The binder covered a mostly helical surface of a tetratricopeptide repeat protein from Gilvimarinus. One part of that surface offered an aromatic patch with an aspartate beside it, and another a polar stretch of glutamate, asparagine and threonine.

Target sequence: MSRSHDDTTNDNCSEPSSEISGLTRQVRRLCADGYRLYDSAEYRLALRSFYQAWLIIPKPQTQHIEAGWVLTAIGDSYFRLGQYEQGAESLQSALCCPTAEQSPFVQLRLGQCLWQIGRHAEARKCLFHAYQSQGENLFATELECYRKAIEDLLPHD

Starting minibinder, 91 residues: MSEEIKELLLKLRKLRRKIQFAEEEDKAPIILEHLKVVESKLAEAEKEVKELEEAGDYKQAEKSFRIFMKIAEQNLKQPGIPEFMEKLKNQ

Structure prediction before any mutation:
Amino acid sequence: MSRSHDDTTNDNCSEPSSEISGLTRQVRRLCADGYRLYDSAEYRLALRSFYQAWLIIPKPQTQHIEAGWVLTAIGDSYFRLGQYEQGAESLQSALCCPTAEQSPFVQLRLGQCLWQIGRHAEARKCLFHAYQSQGENLFATELECYRKAIEDLLPHD
Amino acid sequence: MSEEIKELLLKLRKLRRKIQFAEEEDKAPIILEHLKVVESKLAEAEKEVKELEEAGDYKQAEKSFRIFMKIAEQNLKQPGIPEFMEKLKNQ
Repeated sequence: MSRSHDDTTNDNCSEPSSEISGLTRQVRRLCADGYRLYDSAEYRLALRSFYQAWLIIPKPQTQHIEAGWVLTAIGDSYFRLGQYEQGAESLQSALCCPTAEQSPFVQLRLGQCLWQIGRHAEARKCLFHAYQSQGENLFATELECYRKAIEDLLPHD
Repeated sequence: MSEEIKELLLKLRKLRRKIQFAEEEDKAPIILEHLKVVESKLAEAEKEVKELEEAGDYKQAEKSFRIFMKIAEQNLKQPGIPEFMEKLKNQ
């Protein structure tokens, strides 16, 4: 699932200043480049582009919406590489950022990473949170093991 | 058939990411919202078709699949979407 909460990204900034617009545009360009590589399964190259985006975000980075985009992309890329501990770390950091902190996709990917490293109780909490937010929408394209991990918590019908 | 719906969902999610991070697109918020609605409907369709397939009711699964895929096609033909998709082919 794409970052559904990103629909609210920059919703308070319909007329951004040239400085804010410049940072946001540069981060968007690097994210677009990263996702182009990601979509070609070049996840390590995608990470390079996403880390370049991270480096231009002013400190403290987690106060910026753009940091949420980038940390999510980094965590998602680590997930695809099977580097689940690094993925979980990045996705946990994304939960500290505006808008990304409410992202069901971030919760899904974090839960998946935690599940794979054996932290099942924490994983179930994240996966259930994602399901409560968007139901089958997020889980339709994912391996059945993640839905099954929370099946006992879902309504019967 | 549910696998075909999954593949379409994945393609739409890739498209939505491309639109989200595309530069200078005035209609992007409207298109993004419309795509989210289509994706939500397809996710419901995938569950329904999968359950019918698992129950062995392949005739009803095919009926549902055809209906959902036609609805998805019609929604993807809404104004703005084909033009924006063509624009993204050059990126």

All structures and binding effects here were predicted by computation, and none was measured.

Binder helix 1 supplied most of the starting interface. Its Phe21 lay in the aromatic patch, Arg17 paired with target Asp39, and Leu9, Leu10 and Arg13 gathered around target Thr141. Each design was made from, and compared with, the best so far, called the incumbent. All swaps were in the binder.

## Design 1: positions 13 and 21

Arg13 to Val with Phe21 to Tyr was predicted to destabilize the complex severely. Arg13 had hydrogen-bonded to target Thr141 and the Asn137 backbone, while Phe21 had nestled among target Arg28, Cys31, Ala32, Tyr35 and Trp69. The variant could not be placed reliably, so the fault may have lain with the lost hydrogen bonds, the added hydroxyl or both.

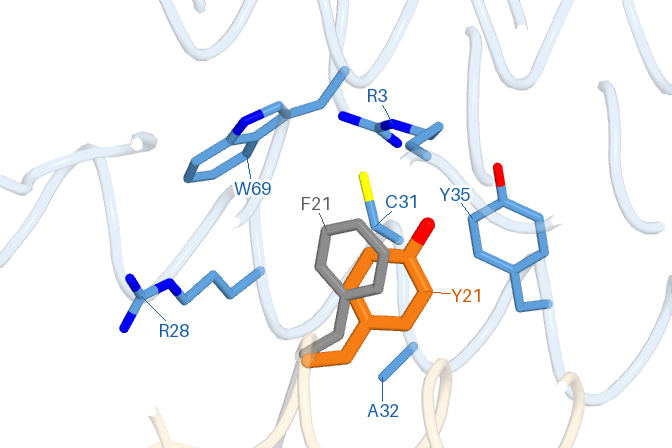
Phe21 to Tyr on the earlier pose, with the old side chain gray, the new one orange, and target residues including Arg28, Tyr35 and Trp69 blue. Here and below, any dashes link polar atoms that lie close in one sampled model; the description keeps to bonds found in a majority of the models.

## Design 2: positions 9 and 14

Leu9 to Gln with Lys14 to Asn left predicted stability about the same, and neither was kept. In a shifted pose, Gln9 reached target Asn137 as well as Thr141, while the shorter Asn14 only grazed target Asp39, where the lysine had rested. Both helix 1 sites seemed to tolerate an amide.

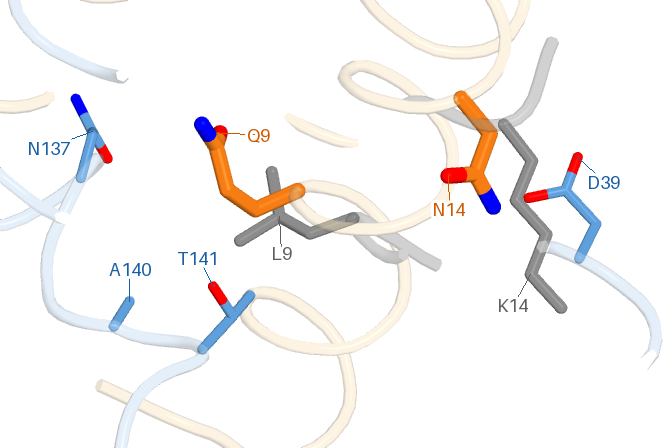
Leu9 to Gln and Lys14 to Asn, with target Asp39, Asn137, Ala140 and Thr141.

## Design 3: positions 21 and 43

A large destabilization was predicted for Phe21 to Trp with Ala43 to Gln. Phe21 had occupied the aromatic patch, and Ala43, on helix 2, had touched target Asn137. No dependable pose emerged. Both swaps added bulk, so crowding at either site was plausible.

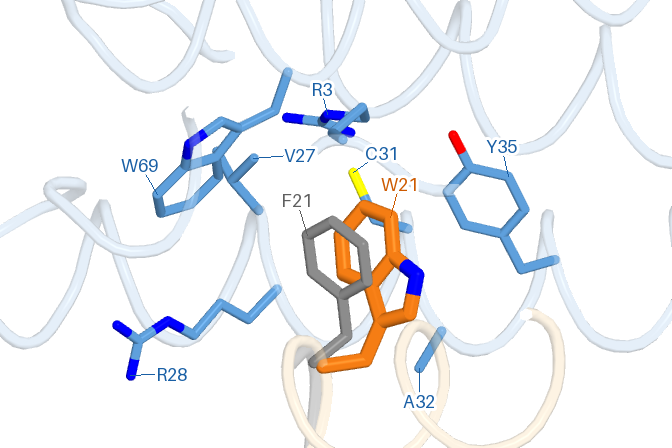
Phe21 to Trp on the earlier pose, among target Arg28, Cys31, Tyr35 and Trp69.

## Design 4: position 11

Lys11 to Glu was predicted to stabilize the complex, and this design became the incumbent. Neither side chain made lasting contact with the target from this helix 1 site, but the pose shifted. Binder Met1 met target Ala140 and Leu9 met target Asn137, which Ala43 left. Binder Arg13 lost its hydrogen bond to the Asn137 backbone and its packing against Thr141, and approached the like-charged target Arg109. The charge reversal may have acted indirectly, through the lysine- and arginine-rich helix around it.

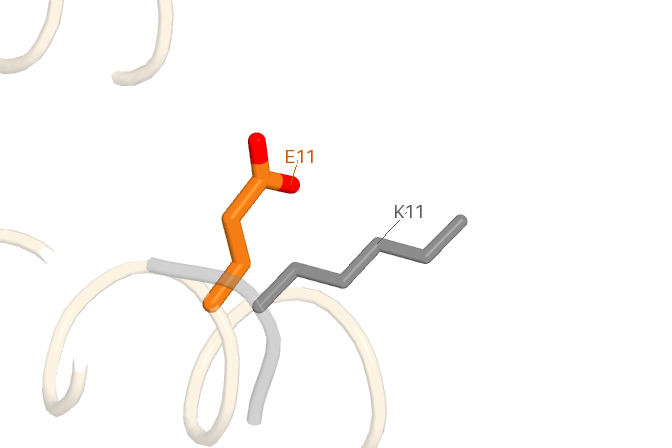
Lys11 to Glu, with no target residue near enough to draw.

## Design 5: position 43

Ala43 to Val was predicted to destabilize the complex. The alanine had been clear of the target, whereas valine pressed against target Glu136, Asn137 and Ala140. The binder moved, gaining polar links to target Arg28 and the Asn137 backbone but losing the recently acquired Met1 and Leu9 contacts. The branched side chain may have favored a poorer seating.

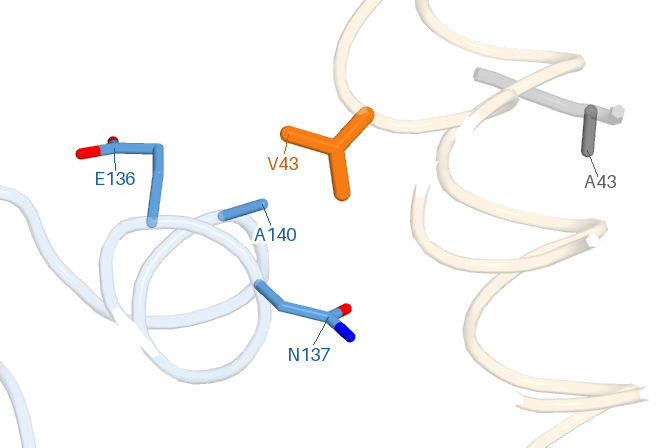
Ala43 to Val by target Glu136, Asn137 and Ala140, with the old binder laid onto the new pose.

## Design 6: position 71

Swapping Ile71 to Gln lowered the predicted stability of the complex. This helix 3 isoleucine had brushed target Asn137, and glutamine found no regular partner. Also lost were the contact of Met1 with target Ala140, the salt bridge from Glu23 to target Arg25, and the hydrogen bond from Gln74 to the target's Gln134 backbone. A hydrophobic residue here perhaps helped position the helix.

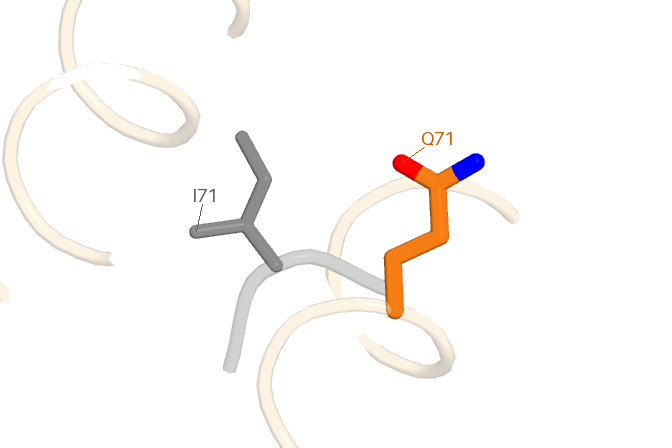
Ile71 to Gln, with the old binder laid onto the new pose and no target residue in range.

## Design 7: positions 17 and 22

Together, Arg17 to Val and Ala22 to Gln were predicted to destabilize the complex greatly. Arg17 had lain against target Tyr35 while forming a salt bridge with Asp39, and Ala22, in the following loop, had skimmed target Arg28. No trustworthy pose remained. Valine has neither arginine's reach nor its charge, making it the likelier culprit, though the swaps were not separated.

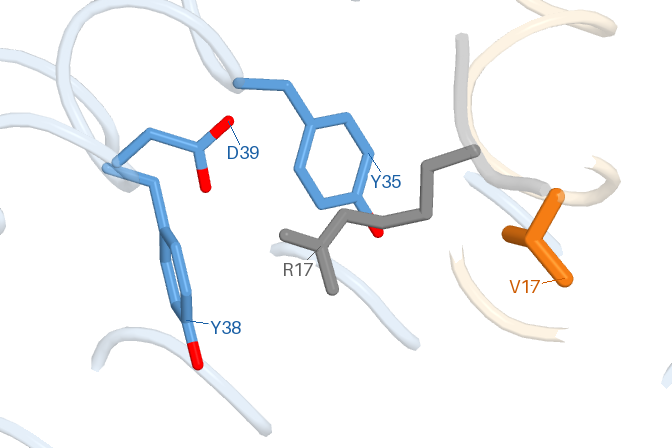
Arg17 to Val, with target Tyr35, Tyr38 and Asp39.

## Design 8: positions 21 and 71

Predicted stability fell steeply with Phe21 to Ala and Ile71 to Leu. The binder had no settled placement. A methyl group could hardly replace a ring spanning target Arg28, Tyr35 and Trp69, although the subtler helix 3 change near target Asn137 may also have contributed.

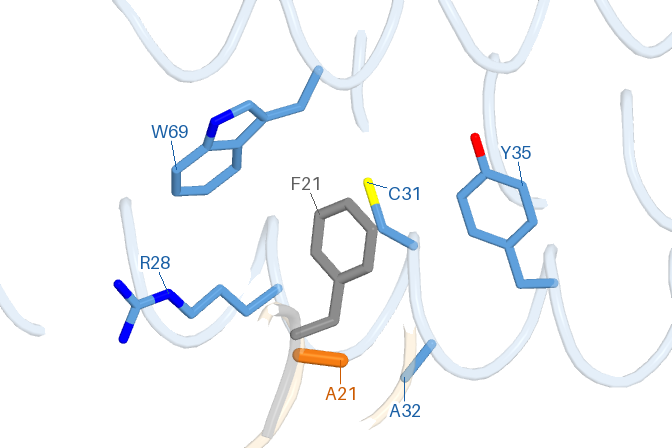
Phe21 to Ala on the earlier pose, with target Arg28, Cys31, Ala32, Tyr35 and Trp69.

## Design 9: position 70

Lys70 to Ala made no appreciable difference to predicted stability and was not kept. The helix 3 lysine had only skirted target Gln134, Gly135 and Asn137, and alanine still grazed Asn137. The long, charged side chain apparently contributed little.

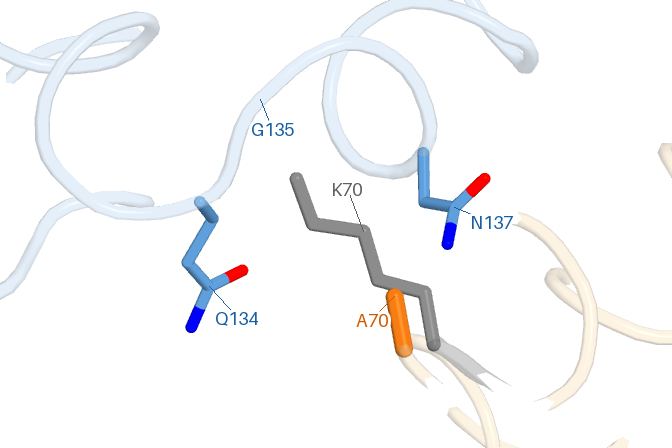
Lys70 to Ala, with target Gln134, Gly135 and Asn137.

## Design 10: position 34

His34 to Tyr was predicted to stabilize the complex and joined Glu11 in the incumbent. Neither ring engaged the target from this helix 2 site. On helix 3, however, Gln74 now leaned on target Asn137 and Asn75 hydrogen-bonded to it. The larger ring may have adjusted how the binder's helices sat together.

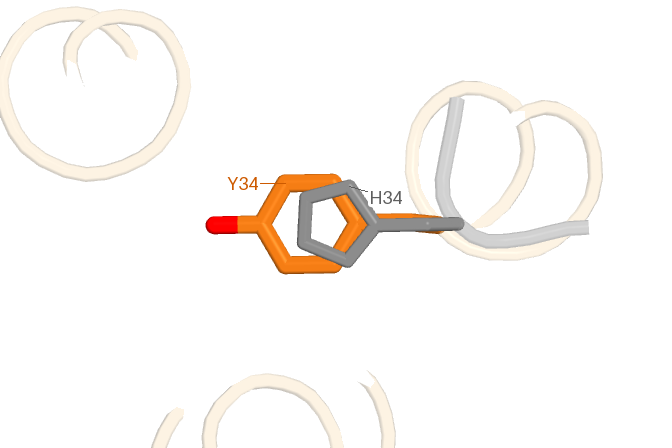
His34 to Tyr, with no target residue close enough to show.

## Design 11: positions 20 and 75

The pairing of Gln20 to Met and Asn75 to Leu was predicted to be destabilizing. Gln20, on helix 1, had hardly reached target Arg28 and Trp69, whereas Met20 lay against Trp69 and hydrogen-bonded to Arg28 through its own backbone. Leu75 gave up the hydrogen bond to target Asn137, although binder Gln74 traded its packing there for one. Either swap could have carried the cost.

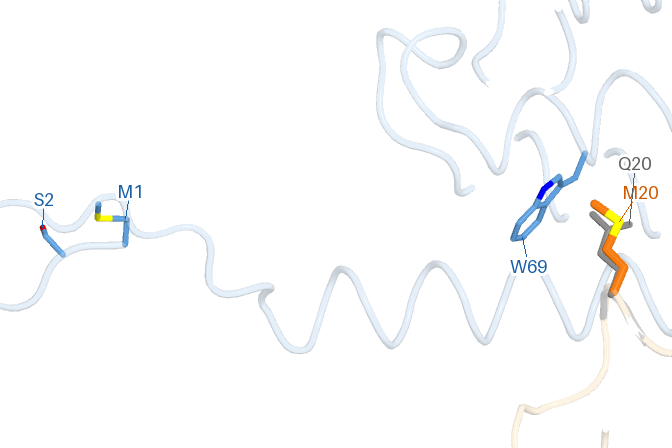
Gln20 to Met, with target Met1, Ser2 and Trp69.

## Design 12: positions 10 and 14

Leu10 to Ser with Lys14 to Phe was predicted to destabilize the complex sharply. Serine scarcely reached target Thr141, which leucine had covered, and binder Lys6 and Leu9 lost their hold on it too. Phe14 still met target Asp39, but without a complementary charge. Both uncovering the threonine and setting a ring against a carboxylate could have hurt.

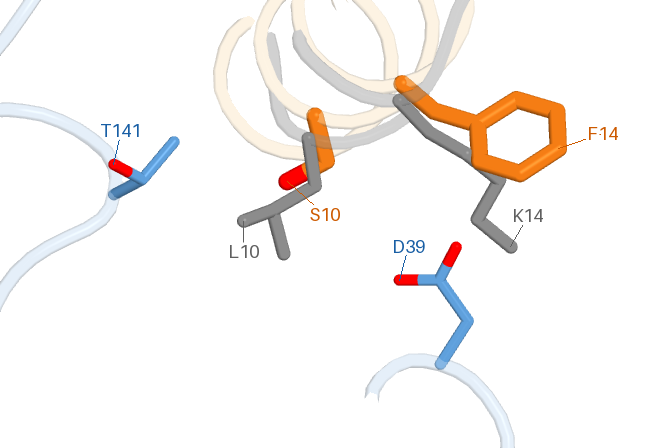
Lys14 to Phe and Leu10 to Ser, with target Asp39 and Thr141.

## Design 13: position 20

On its own, Gln20 to Tyr was predicted to destabilize the complex. In place of glutamine's glancing contacts, tyrosine rested on and hydrogen-bonded to target Trp69, and its backbone bonded to target Arg28. These apparent gains did not explain the result.

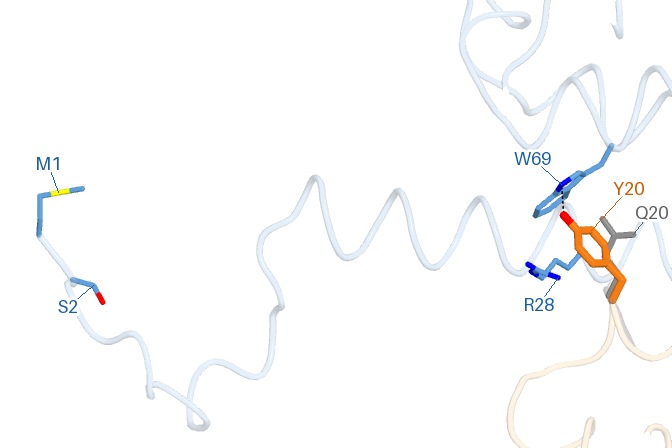
Gln20 to Tyr, with target Met1, Ser2, Arg28 and Trp69.

## Design 14: positions 10 and 78

Leu10 to Glu with Gln78 to Ile brought a large predicted destabilization. Leu10 had sat against target Thr141, while Gln78, in a loop, had only flanked target Gln134 and Asn137. The new pose was too uncertain to read, but a charge at a site of nonpolar packing seemed the more probable cause.

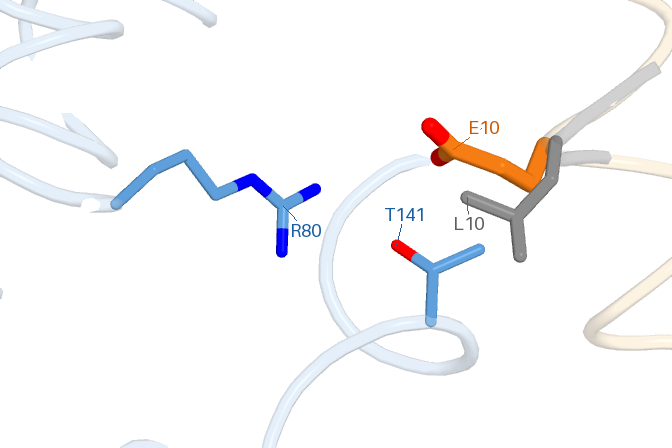
Leu10 to Glu on the earlier pose, with target Arg80 and Thr141.

## Design 15: position 43 again

Ala43 to Val, now alongside Tyr34, was predicted to leave stability essentially unchanged and was not adopted. This time valine, like alanine, stayed off the target. Its earlier penalty therefore seemed to depend on a pose that brought it against that surface.

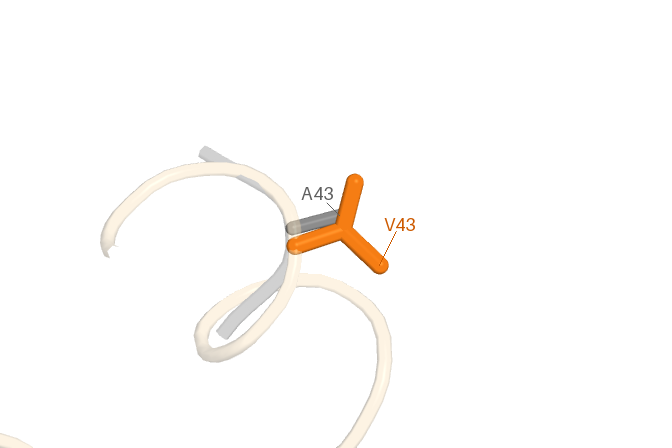
Ala43 to Val, with no target residue within drawing distance.

## Design 16: positions 9 and 13

The complex was predicted to be destabilized by Leu9 to Phe with Arg13 to Leu. Arg13 had lain against target Phe105, hydrogen-bonded to Thr141 and formed a salt bridge with Glu142. Leucine did none of this, though it removed the like charge near target Arg109. Phe9 left Thr141 to lie across target Glu136, Asn137 and Ala140, and binder Lys6 and Leu10 also came off Thr141. New links from Arg17 to target Asp76 and from Gln78 to target Gln134 evidently did not compensate.

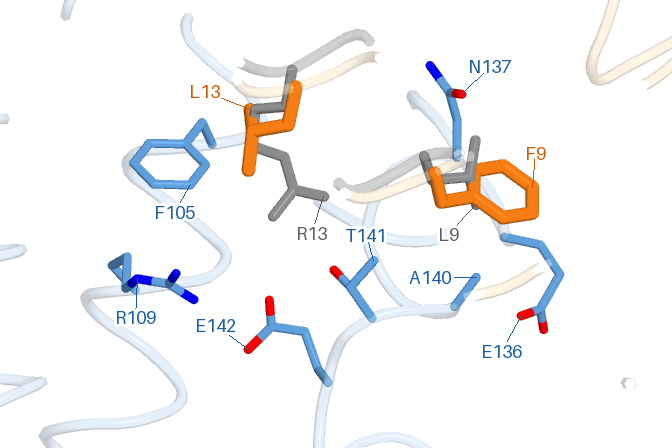
Leu9 to Phe and Arg13 to Leu, with target residues including Phe105, Arg109, Asn137, Thr141 and Glu142.

## Design 17: position 79

Pro79 to Tyr was predicted to destabilize the complex heavily. Neither loop residue held a contact with the target, yet binder Gln74 and Asn75 both let go of target Asn137, and Arg13 came near the like-charged target Arg80. Proline's constrained backbone may have kept the end of helix 3 in place.

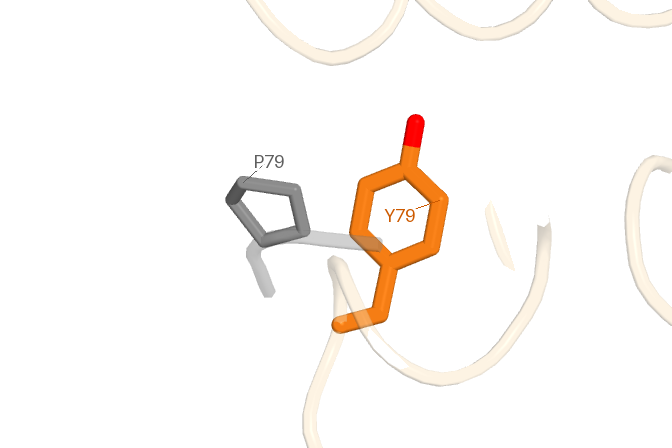
Pro79 to Tyr, with the old binder laid onto the new pose and no target residue nearby.

## Design 18: positions 41 and 62

Lys41 to Phe with Glu62 to Lys was predicted to stabilize the complex greatly, and both were kept. These sites, on helices 2 and 3, had no persistent target contact before or after. Binder Ile67 now settled against target Glu136, and Ile71 against Glu136 and Asn137. Meanwhile, Lys6 left target Thr141, and Leu9 and Gln74 left target Asn137. The pair may have changed how helix 3 was presented, but neither swap could be credited alone.

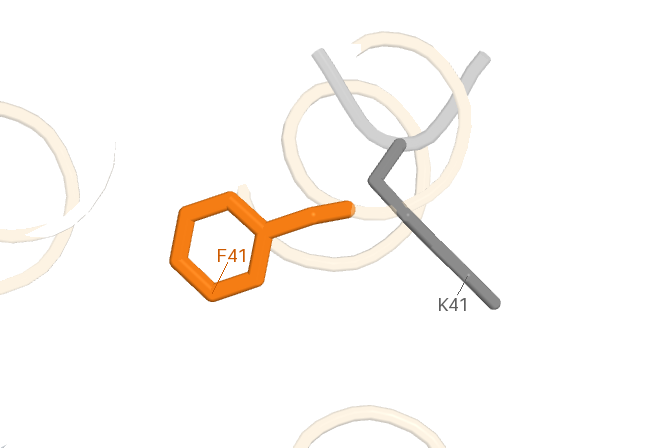
Lys41 to Phe, with no target residue near enough to appear.

## The resulting binder

Design 18 was the best overall, carrying Lys11 to Glu, His34 to Tyr, Lys41 to Phe and Glu62 to Lys. Its complex was predicted to be far more stable than the starting one, with a confidently modelled interface.

Final sequence: MSEEIKELLLELRKLRRKIQFAEEEDKAPIILEYLKVVESFLAEAEKEVKELEEAGDYKQAKKSFRIFMKIAEQNLKQPGIPEFMEKLKNQ

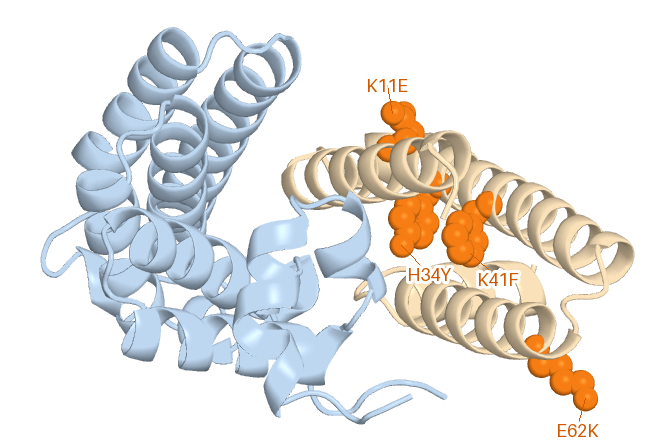
The whole final complex, with the target pale blue, the binder pale orange and the side chains that differ from the start as orange spheres.

## What this target wants

The predictions favored keeping the binding face of helix 1: phenylalanine at 21 for the patch around target Tyr35 and Trp69, arginine at 17 for target Tyr35 and Asp39, arginine at 13 for target Phe105, Thr141 and Glu142, and leucine at 10 over Thr141. Each was changed only in paired swaps, so its individual importance remained an inference. Positions 9 and 14 accepted amides, while designs with phenylalanine at either fared worse.

On helix 3, the favored arrangement set Ile67 and Ile71 against target Glu136, with Ile71 also meeting target Asn137 and Asn75 hydrogen-bonding to it. The predictions went against glutamine at 71, tyrosine in place of Pro79, and designs with larger, more hydrophobic residues at 20, while valine at 43 offered no gain. Extra contacts alone were a poor guide. Every retained swap lay off the interface, so the predictions favored preserving the contact residues while tuning the scaffold behind them.